Biochemist: The target is a DUF6980 domain-containing protein from Enterococcus: MTDKYCCIQFEKFVTNSKNEFINTNKLIYHDERFDEYGIIIHDGGQSYITITHCPWTGEKLPESKKDQWFDELEKLGFEDPISEYEEIPEEYKSAKWMKSKNK
The starting nanobody, numbered sequentially along its chain, is: QVQLQESGGGLVQAGGSLRLSCAASGRTFSIDAMGWFRQAPGKEREFVAAIYWERGRTYDADSVKGRFAISRDNAKNTVYLQMNSLKPEDTAVYYCAARTGFGGNRVEEFYDYWGQGTQVTVSS

Modelled complex:
């Protein structure tokens, strides 16, 4: 158990930085916008395979918020939030949009 | 590990039509979306249209909305851009691109695989 993660192995391999996808010492991606976790494929792109449990302890990870992120932005009038990414509110470009809902 | 090959570019008169094709090969199961971008001489590359791989949902940039249509052929891993009512300002090199994740701060940055481009020239 660590301060943030289920175990030392998980903490050792996780990154929340897109720039670290080329770093073969990072194996788990955490997308903070969606609170989603995945195993990095390391194919030169951004591919990862979503996981729902810690690979070492079997503990359940938080539920991904990706569908909710898209749903909320569509309700705000963004037909395709990824294609309109430069226009969406800044809080949706990080974990901030989830914090304002948990007030 | 995704390779993209465009075809179908050429010279066309204003008001005419062209259909661009983009064949995807390699690890195509990892594709989230495919898109078209274009770059005119002296300008930055701009987004044209996108199609989501699984859902088939499409989105067109305002500058081409109603004139261009992106589509795909699931059996051939091929994406098309049907371009109608072409204008001289549509003259550009058109690039096919694939997105396999959600990394990026700008629309172009979400796309991690790119084709070599195909020239479209629209004359008056």
């Amino acid at each position: 158990m660590t301060d943030k993660y289920c175990c030392i192995q998980f903490e050792k391999f996780v990154t929340n930085s897109k720039n670290e996808f080329i770093n073969t010492n990072k194996l788990i991606y955490h997308d903070e916008r969606f609170d989603e976790y995945g195993i990095i494929i390391h194919d030169g792109g951004q591919s990862y395979i979503t996981i729902t449990h810690c690979p070492w302890t079997g503990e359940k990870l938080p539920e991904s918020k990706k569908d909710q992120w898209f749903d909320e932005l569509e309700k705000l009038g963004f037909e395709d939030p990824i294609s309109e990414y430069e226009e969406i509110p800044e809080e949706y470009k990080s974990a901030k949009w989830m914090k304002s809902k948990n007030k | 590990q995704v390779q993209l090959q465009e075809s179908g570019g050429g010279l066309v008169q204003a008001g005419g039509s062209l259909r661009l094709s983009c064949a995807a090969s390699g690890r195509t199961f990892s594709i989230d979306a495919m898109g078209w971008f274009r770059q005119a001489p002296g300008k930055e590359r701009e987004f044209v249209a996108a199609i989501y791989w699984e859902r088939g949902r499409t989105y067109d940039a305002d500058s081409v909305k109603g004139r261009f249509a992106i589509s795909r052929d699931n059996a051939k891993n091929t994406v098309y851009l049907q371009m109608n009512s072409l204008k001289p300002e549509d003259t550009a090199v058109y690039y096919c691109a694939a997105r396999t994740g959600f990394g990026g701060n700008r629309v172009e940055e979400f796309y991690d695989y790119w084709g070599q481009g195909t020239q479209v020239t629209v004359s008056s």

Structural biologist: All the structures and outcomes here are computed predictions, untested by experiment.

Biochemist: Is the variant changing the binder's asparagine 105 to valine worth synthesizing for tighter binding?

Structural biologist: No, it is predicted to bind far worse. Asn105, in CDR3, only grazes target Tyr85 and Glu86, yet with valine no reliable complex emerges. Such light contacts don't explain the loss; the asparagine may help shape the loop.

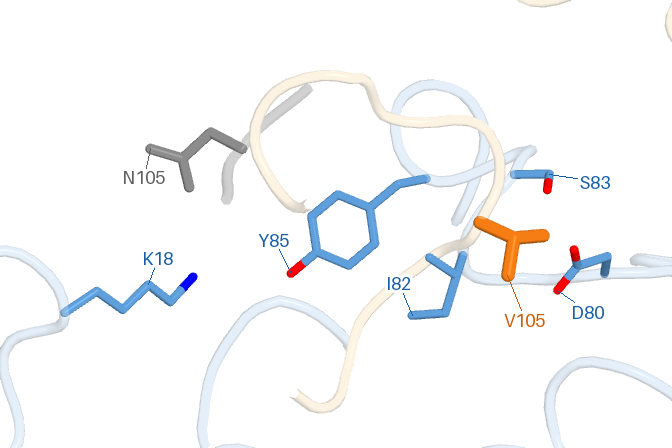
Asparagine 105 to valine, overlaid near target Ile82, Ser83 and Tyr85, with the old side chain gray, the new orange and target residues blue. These views use one predicted model apiece and draw its polar contacts as dashes; the text follows the consensus of the predictions, so the two can differ.

Biochemist: Does tyrosine 52 to phenylalanine strengthen or weaken the complex?

Structural biologist: It weakens the predicted complex. In CDR2, Tyr52 rests against target Asp80 and hydrogen-bonds to it. Phenylalanine keeps the packing but has no hydroxyl to offer the carboxylate, which probably accounts for the loss.

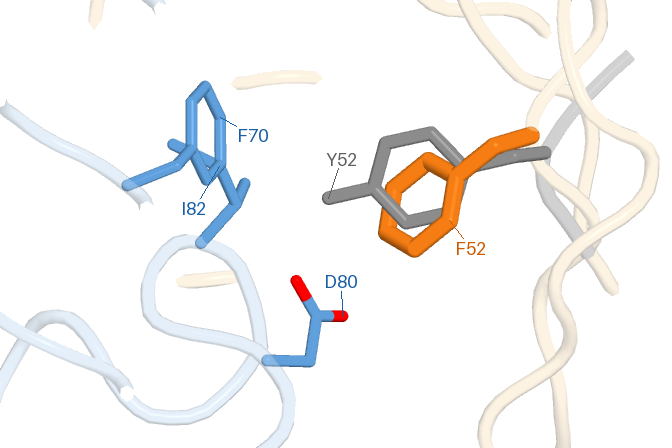
Tyrosine 52 to phenylalanine, beside target Phe70, Asp80 and Ile82.

Biochemist: A colleague thinks aspartate 112 to histidine binds more poorly than the incumbent, our best design so far. Is that true?

Structural biologist: Yes, the prediction agrees. Asp112, in CDR3, lies against target Gly45 and Gln46 and hydrogen-bonds to the Gln46 backbone. Histidine makes no lasting contact. The binder's Thr100 and Gly103 also lose their bonds to Gln46, and its Tyr113 leaves Gly45, so aspartate seems to steady a wider network.

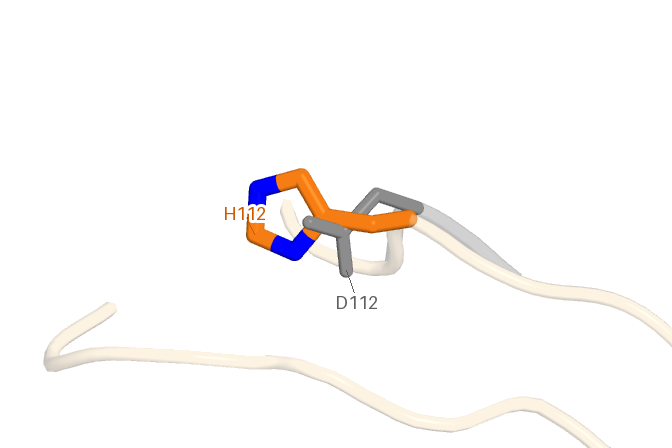
Aspartate 112 to histidine, with no target residue close enough to draw.

Biochemist: Choose a label for phenylalanine 102 to isoleucine: beneficial, detrimental or neutral.

Structural biologist: Strongly detrimental, as modelled. This CDR3 ring nestles among target Phe34, Lys66, Phe70 and Ile82, while its backbone hydrogen-bonds to target Arg33. Isoleucine yields no convincing docked arrangement. It is hydrophobic too, but presumably cannot replace a broad, flat ring.

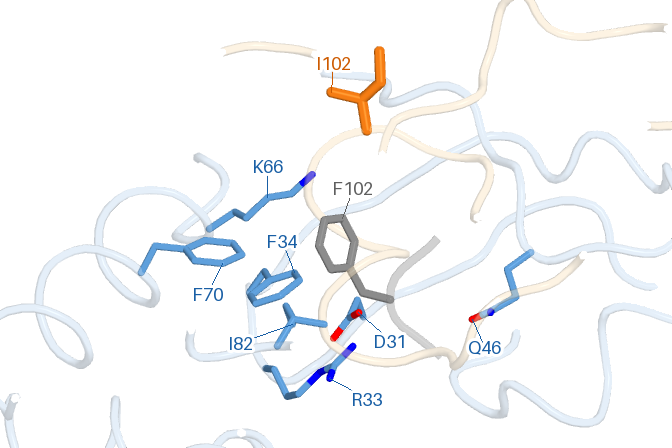
Phenylalanine 102 to isoleucine, overlaid among target Phe34, Lys66, Phe70 and Ile82.

Biochemist: Would phenylalanine 102 to valine be worth making?

Structural biologist: No, expected binding is much poorer, and the binder's placement is again uncertain. Valine is smaller than isoleucine, so it would fill even less of the space between target Phe34 and Ile82.

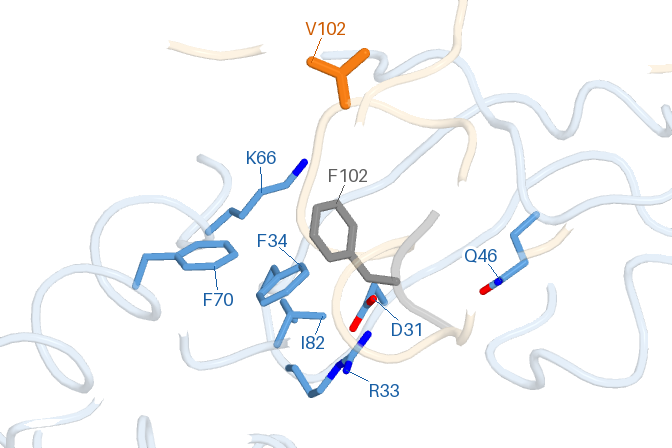
Phenylalanine 102 to valine, overlaid among target Phe34, Lys66, Phe70 and Ile82.

Biochemist: Is the complex stronger or weaker with asparagine 105 to leucine?

Structural biologist: Much weaker in the prediction, with no dependable binding mode. Leucine is close to asparagine in size and, unlike valine, does not branch next to the backbone. That suggests the polar amide matters, though its faint contacts with target Tyr85 and Glu86 don't show why.

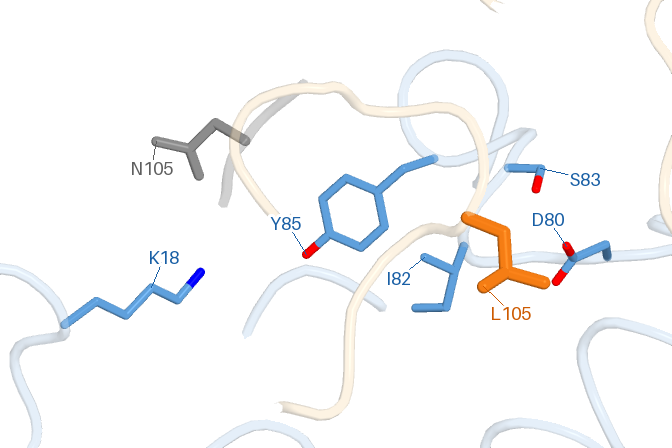
Asparagine 105 to leucine, overlaid near target Ile82, Ser83 and Tyr85.

Biochemist: My colleague expects glutamate 109 to aspartate to bind less well than the incumbent. Do you?

Structural biologist: Yes, far less well, as computed. Glu109, in CDR3, just brushes target Gln46. The shorter aspartate ends up near the like charge of target Glu86, and the binder shifts. Its Phe47 and Tyr59 leave target Ser83, Phe47 moves onto target Asp80, and its Tyr52 trades packing against Asp80 for target Phe70 and Ile82. Repulsion may contribute, even though the change conserves charge.

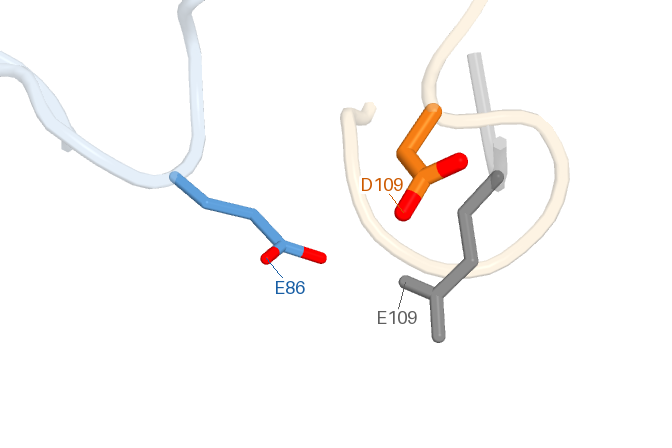
Glutamate 109 to aspartate, near target Glu86.

Biochemist: Is glycine 103 to phenylalanine beneficial, detrimental or neutral?

Structural biologist: Beneficial, by prediction, and it becomes the incumbent. Gly103, in CDR3, offers only a backbone hydrogen bond to target Gln46. Phenylalanine keeps it and lays a ring against target Lys18, Phe21, Tyr29 and Gln46, while the binder's Tyr52 gains target Phe70. Covering this partly aromatic patch apparently outweighs two lost hydrogen bonds, from binder Thr100 and Tyr113 to the backbones of target Gln46 and Asp43.

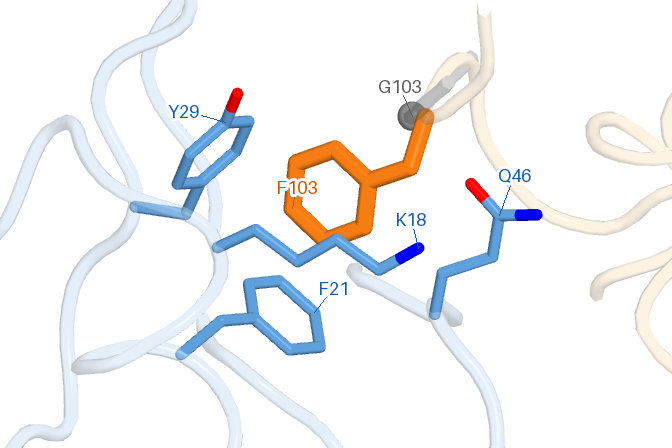
Glycine 103 to phenylalanine, with target Lys18, Phe21, Tyr29 and Gln46.

Biochemist: Now carrying Phe103, does tyrosine 113 to arginine merit synthesis?

Structural biologist: Probably not; predicted binding looks unchanged, so tyrosine stays. At the end of CDR3, it now only skims target Asp43, Gly44 and Gly45. Arginine forms a salt bridge and a hydrogen bond with Asp43, but the bridge from binder Arg55 to target Asp67 disappears. The gain and loss may cancel.

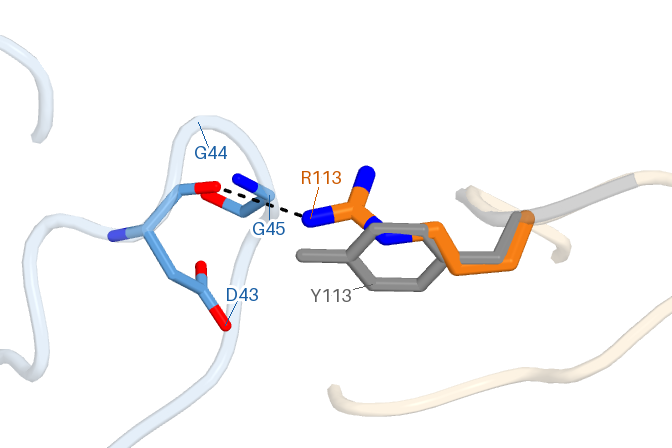
Tyrosine 113 to arginine, beside target Asp43, Gly44 and Gly45.

Biochemist: Does phenylalanine 110 to tyrosine tighten or loosen the complex?

Structural biologist: It is predicted to loosen it greatly. Phe110, in CDR3, presses against target Ile82 and Tyr85, with its backbone bonded to target Gln46. Tyrosine leaves the binder without a credible placement. Perhaps this hydrophobic site has no room or partner for a hydroxyl.

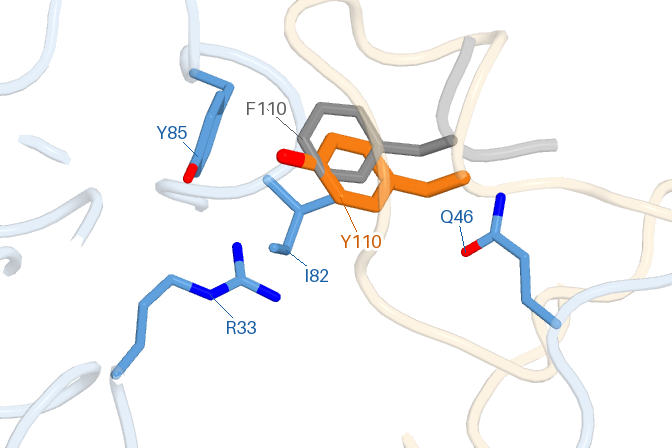
Phenylalanine 110 to tyrosine, with target Gln46, Ile82 and Tyr85.

Biochemist: Is my colleague correct that serine 30 to arginine binds more poorly than the incumbent?

Structural biologist: No, modelled binding is comparable, and serine is retained. Ser30, in CDR1, hydrogen-bonds to target Ser47. Arginine instead leans on target Tyr48, bringing its positive charge near target Lys66. The new packing seems only to offset the lost bond and possible repulsion.

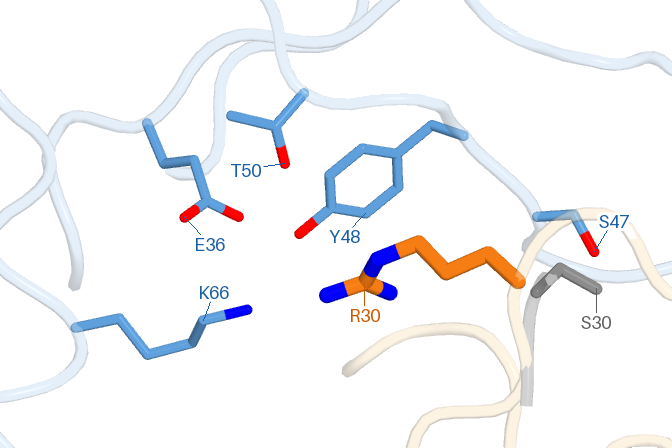
Serine 30 to arginine, near target Ser47, Tyr48 and Lys66.

Biochemist: Which label fits alanine 50 to asparagine?

Structural biologist: Beneficial in the prediction, making this the new incumbent. Ala50, in CDR2, has no consistent contact with the target. Asparagine reaches farther and hydrogen-bonds to target Asp80 and Ser83. Its amide can both donate and accept hydrogen bonds, which likely suits this polar spot.

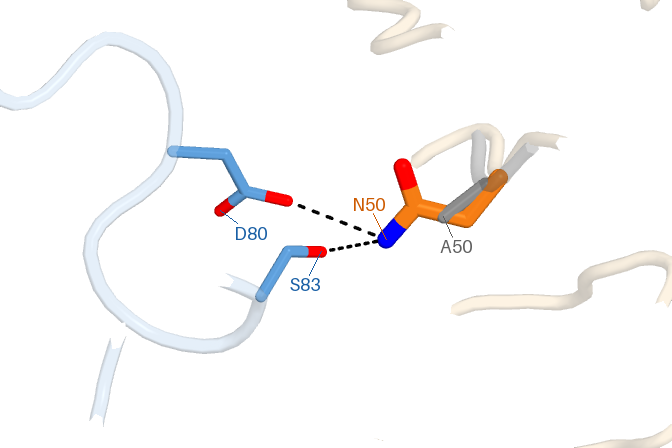
Alanine 50 to asparagine, with target Asp80 and Ser83.

Biochemist: With Asn50 and Phe103 in place, is phenylalanine 110 to threonine worth synthesizing?

Structural biologist: No, it is expected to bind far worse. Threonine keeps the backbone bond to target Gln46 and still touches Ile82, but loses Tyr85. The salt bridge from binder Arg55 to target Asp67 goes too. Taken with the tyrosine variant, this suggests the site needs a large, wholly nonpolar side chain.

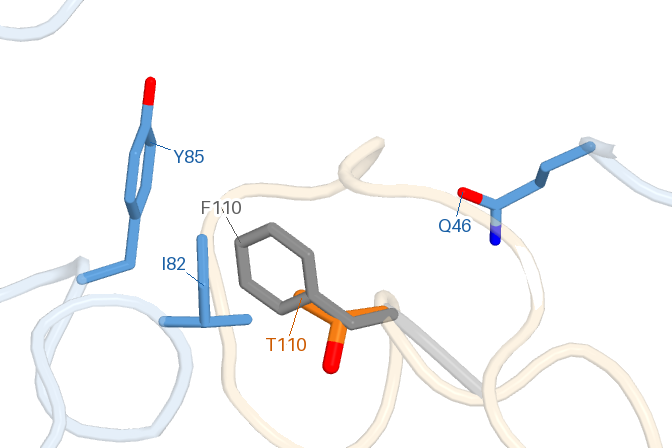
Phenylalanine 110 to threonine, with target Gln46, Ile82 and Tyr85.

Biochemist: Does glycine 101 to glutamine strengthen or weaken binding?

Structural biologist: It sharply weakens predicted binding, and no trustworthy complex forms. Gly101 has only marginal contact with target Gln46, which explains little. It directly precedes the binder's Phe102, so a side chain might crowd the interface or disturb the CDR3 bend that presents that ring.

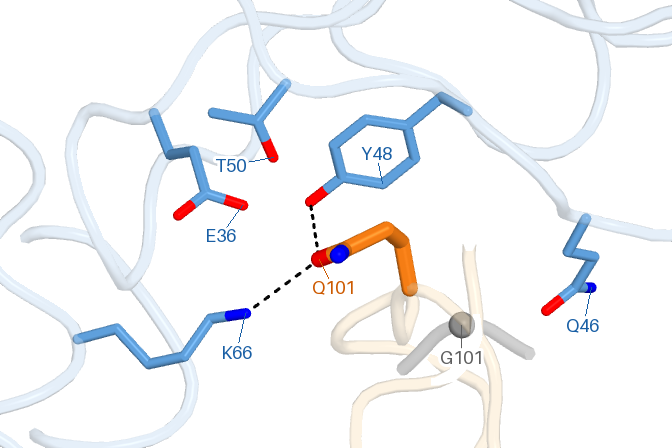
Glycine 101 to glutamine, near target Gln46, Tyr48 and Lys66.

Biochemist: My colleague suspects glycine 104 to alanine falls below the incumbent. What is your opinion?

Structural biologist: It falls far below in computed binding. Gly104, in CDR3, scarcely meets target Tyr85, yet one added methyl leaves the docking unresolved. The contacts offer no explanation. Glycine allows backbone angles that alanine disfavors, and the loop may need them.

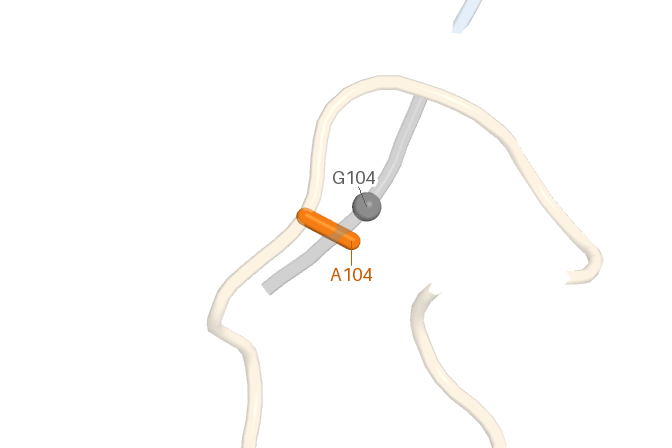
Glycine 104 to alanine, with no target residue close enough to draw.

Biochemist: How would you label asparagine 105 to aspartate?

Structural biologist: Highly detrimental, as predicted. Asn105 now lightly touches target Tyr85, Glu86 and Lys93, whereas aspartate holds no stable contact. A negative charge may be unwelcome near Glu86. Since valine and leucine also fare badly, the neutral amide itself seems important, possibly for loop structure.

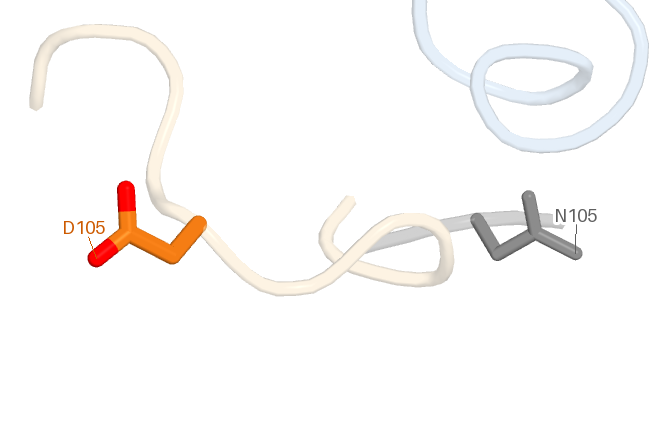
Asparagine 105 to aspartate, with no target residue close enough to draw.

Biochemist: For tighter binding, should I make phenylalanine 102 to glutamate?

Structural biologist: No, predicted binding is far poorer, with no well-defined complex. In the incumbent, the ring contacts target Phe34, Lys66 and Ile82, and its backbone bonds to target Arg33 and Gln46. The nearby positive charges apparently cannot compensate for placing a carboxylate against hydrophobic residues. Like isoleucine and valine, glutamate lacks the ring this site seems to need.

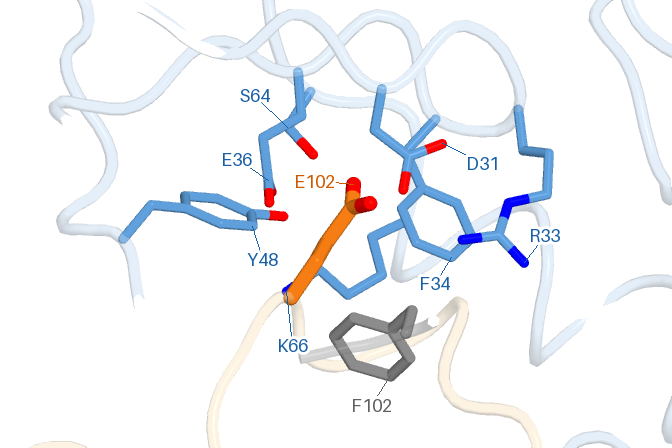
Phenylalanine 102 to glutamate, overlaid near target Arg33, Phe34 and Lys66.

Biochemist: Which design is best overall?

Structural biologist: The one combining glycine 103 to phenylalanine with alanine 50 to asparagine. Its interface is confidently modelled, and it is predicted to bind far better than the starting nanobody.
Its sequence is: QVQLQESGGGLVQAGGSLRLSCAASGRTFSIDAMGWFRQAPGKEREFVANIYWERGRTYDADSVKGRFAISRDNAKNTVYLQMNSLKPEDTAVYYCAARTGFFGNRVEEFYDYWGQGTQVTVSS

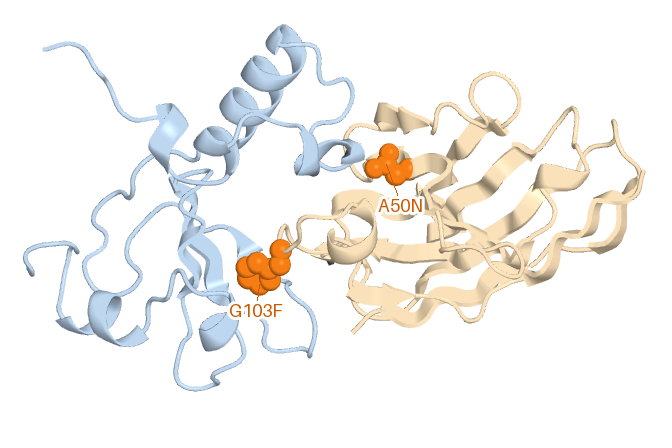
The final complex, with the target pale blue, the binder pale orange and the changed side chains, Asn50 and Phe103, as orange spheres.

Biochemist: What does this target want from a binder?

Structural biologist: The predictions favor three phenylalanines in CDR3: Phe102 against target Phe34, Lys66 and Ile82; Phe103 against target Lys18, Phe21 and Tyr29; and Phe110 against target Ile82 and Tyr85. All three also bond through their backbones to target Gln46, which binder Asp112 helps hold.

In CDR2, they favor hydrogen-bonding side chains, with Asn50 and Tyr52 engaging target Asp80. The binder's Arg55, Arg57 and Lys65 pair with target Asp67, Glu74 and Glu79, though no variant changes those positions.

They argue against smaller or more polar replacements at binder positions 102 and 110, and against shortening Glu109, which brings negative charge near target Glu86. Arginine at 30 or 113 offers no net gain. They also favor keeping the binder's Gly101, Gly104 and Asn105, which hardly touch the target but probably shape the loop that presents the rings.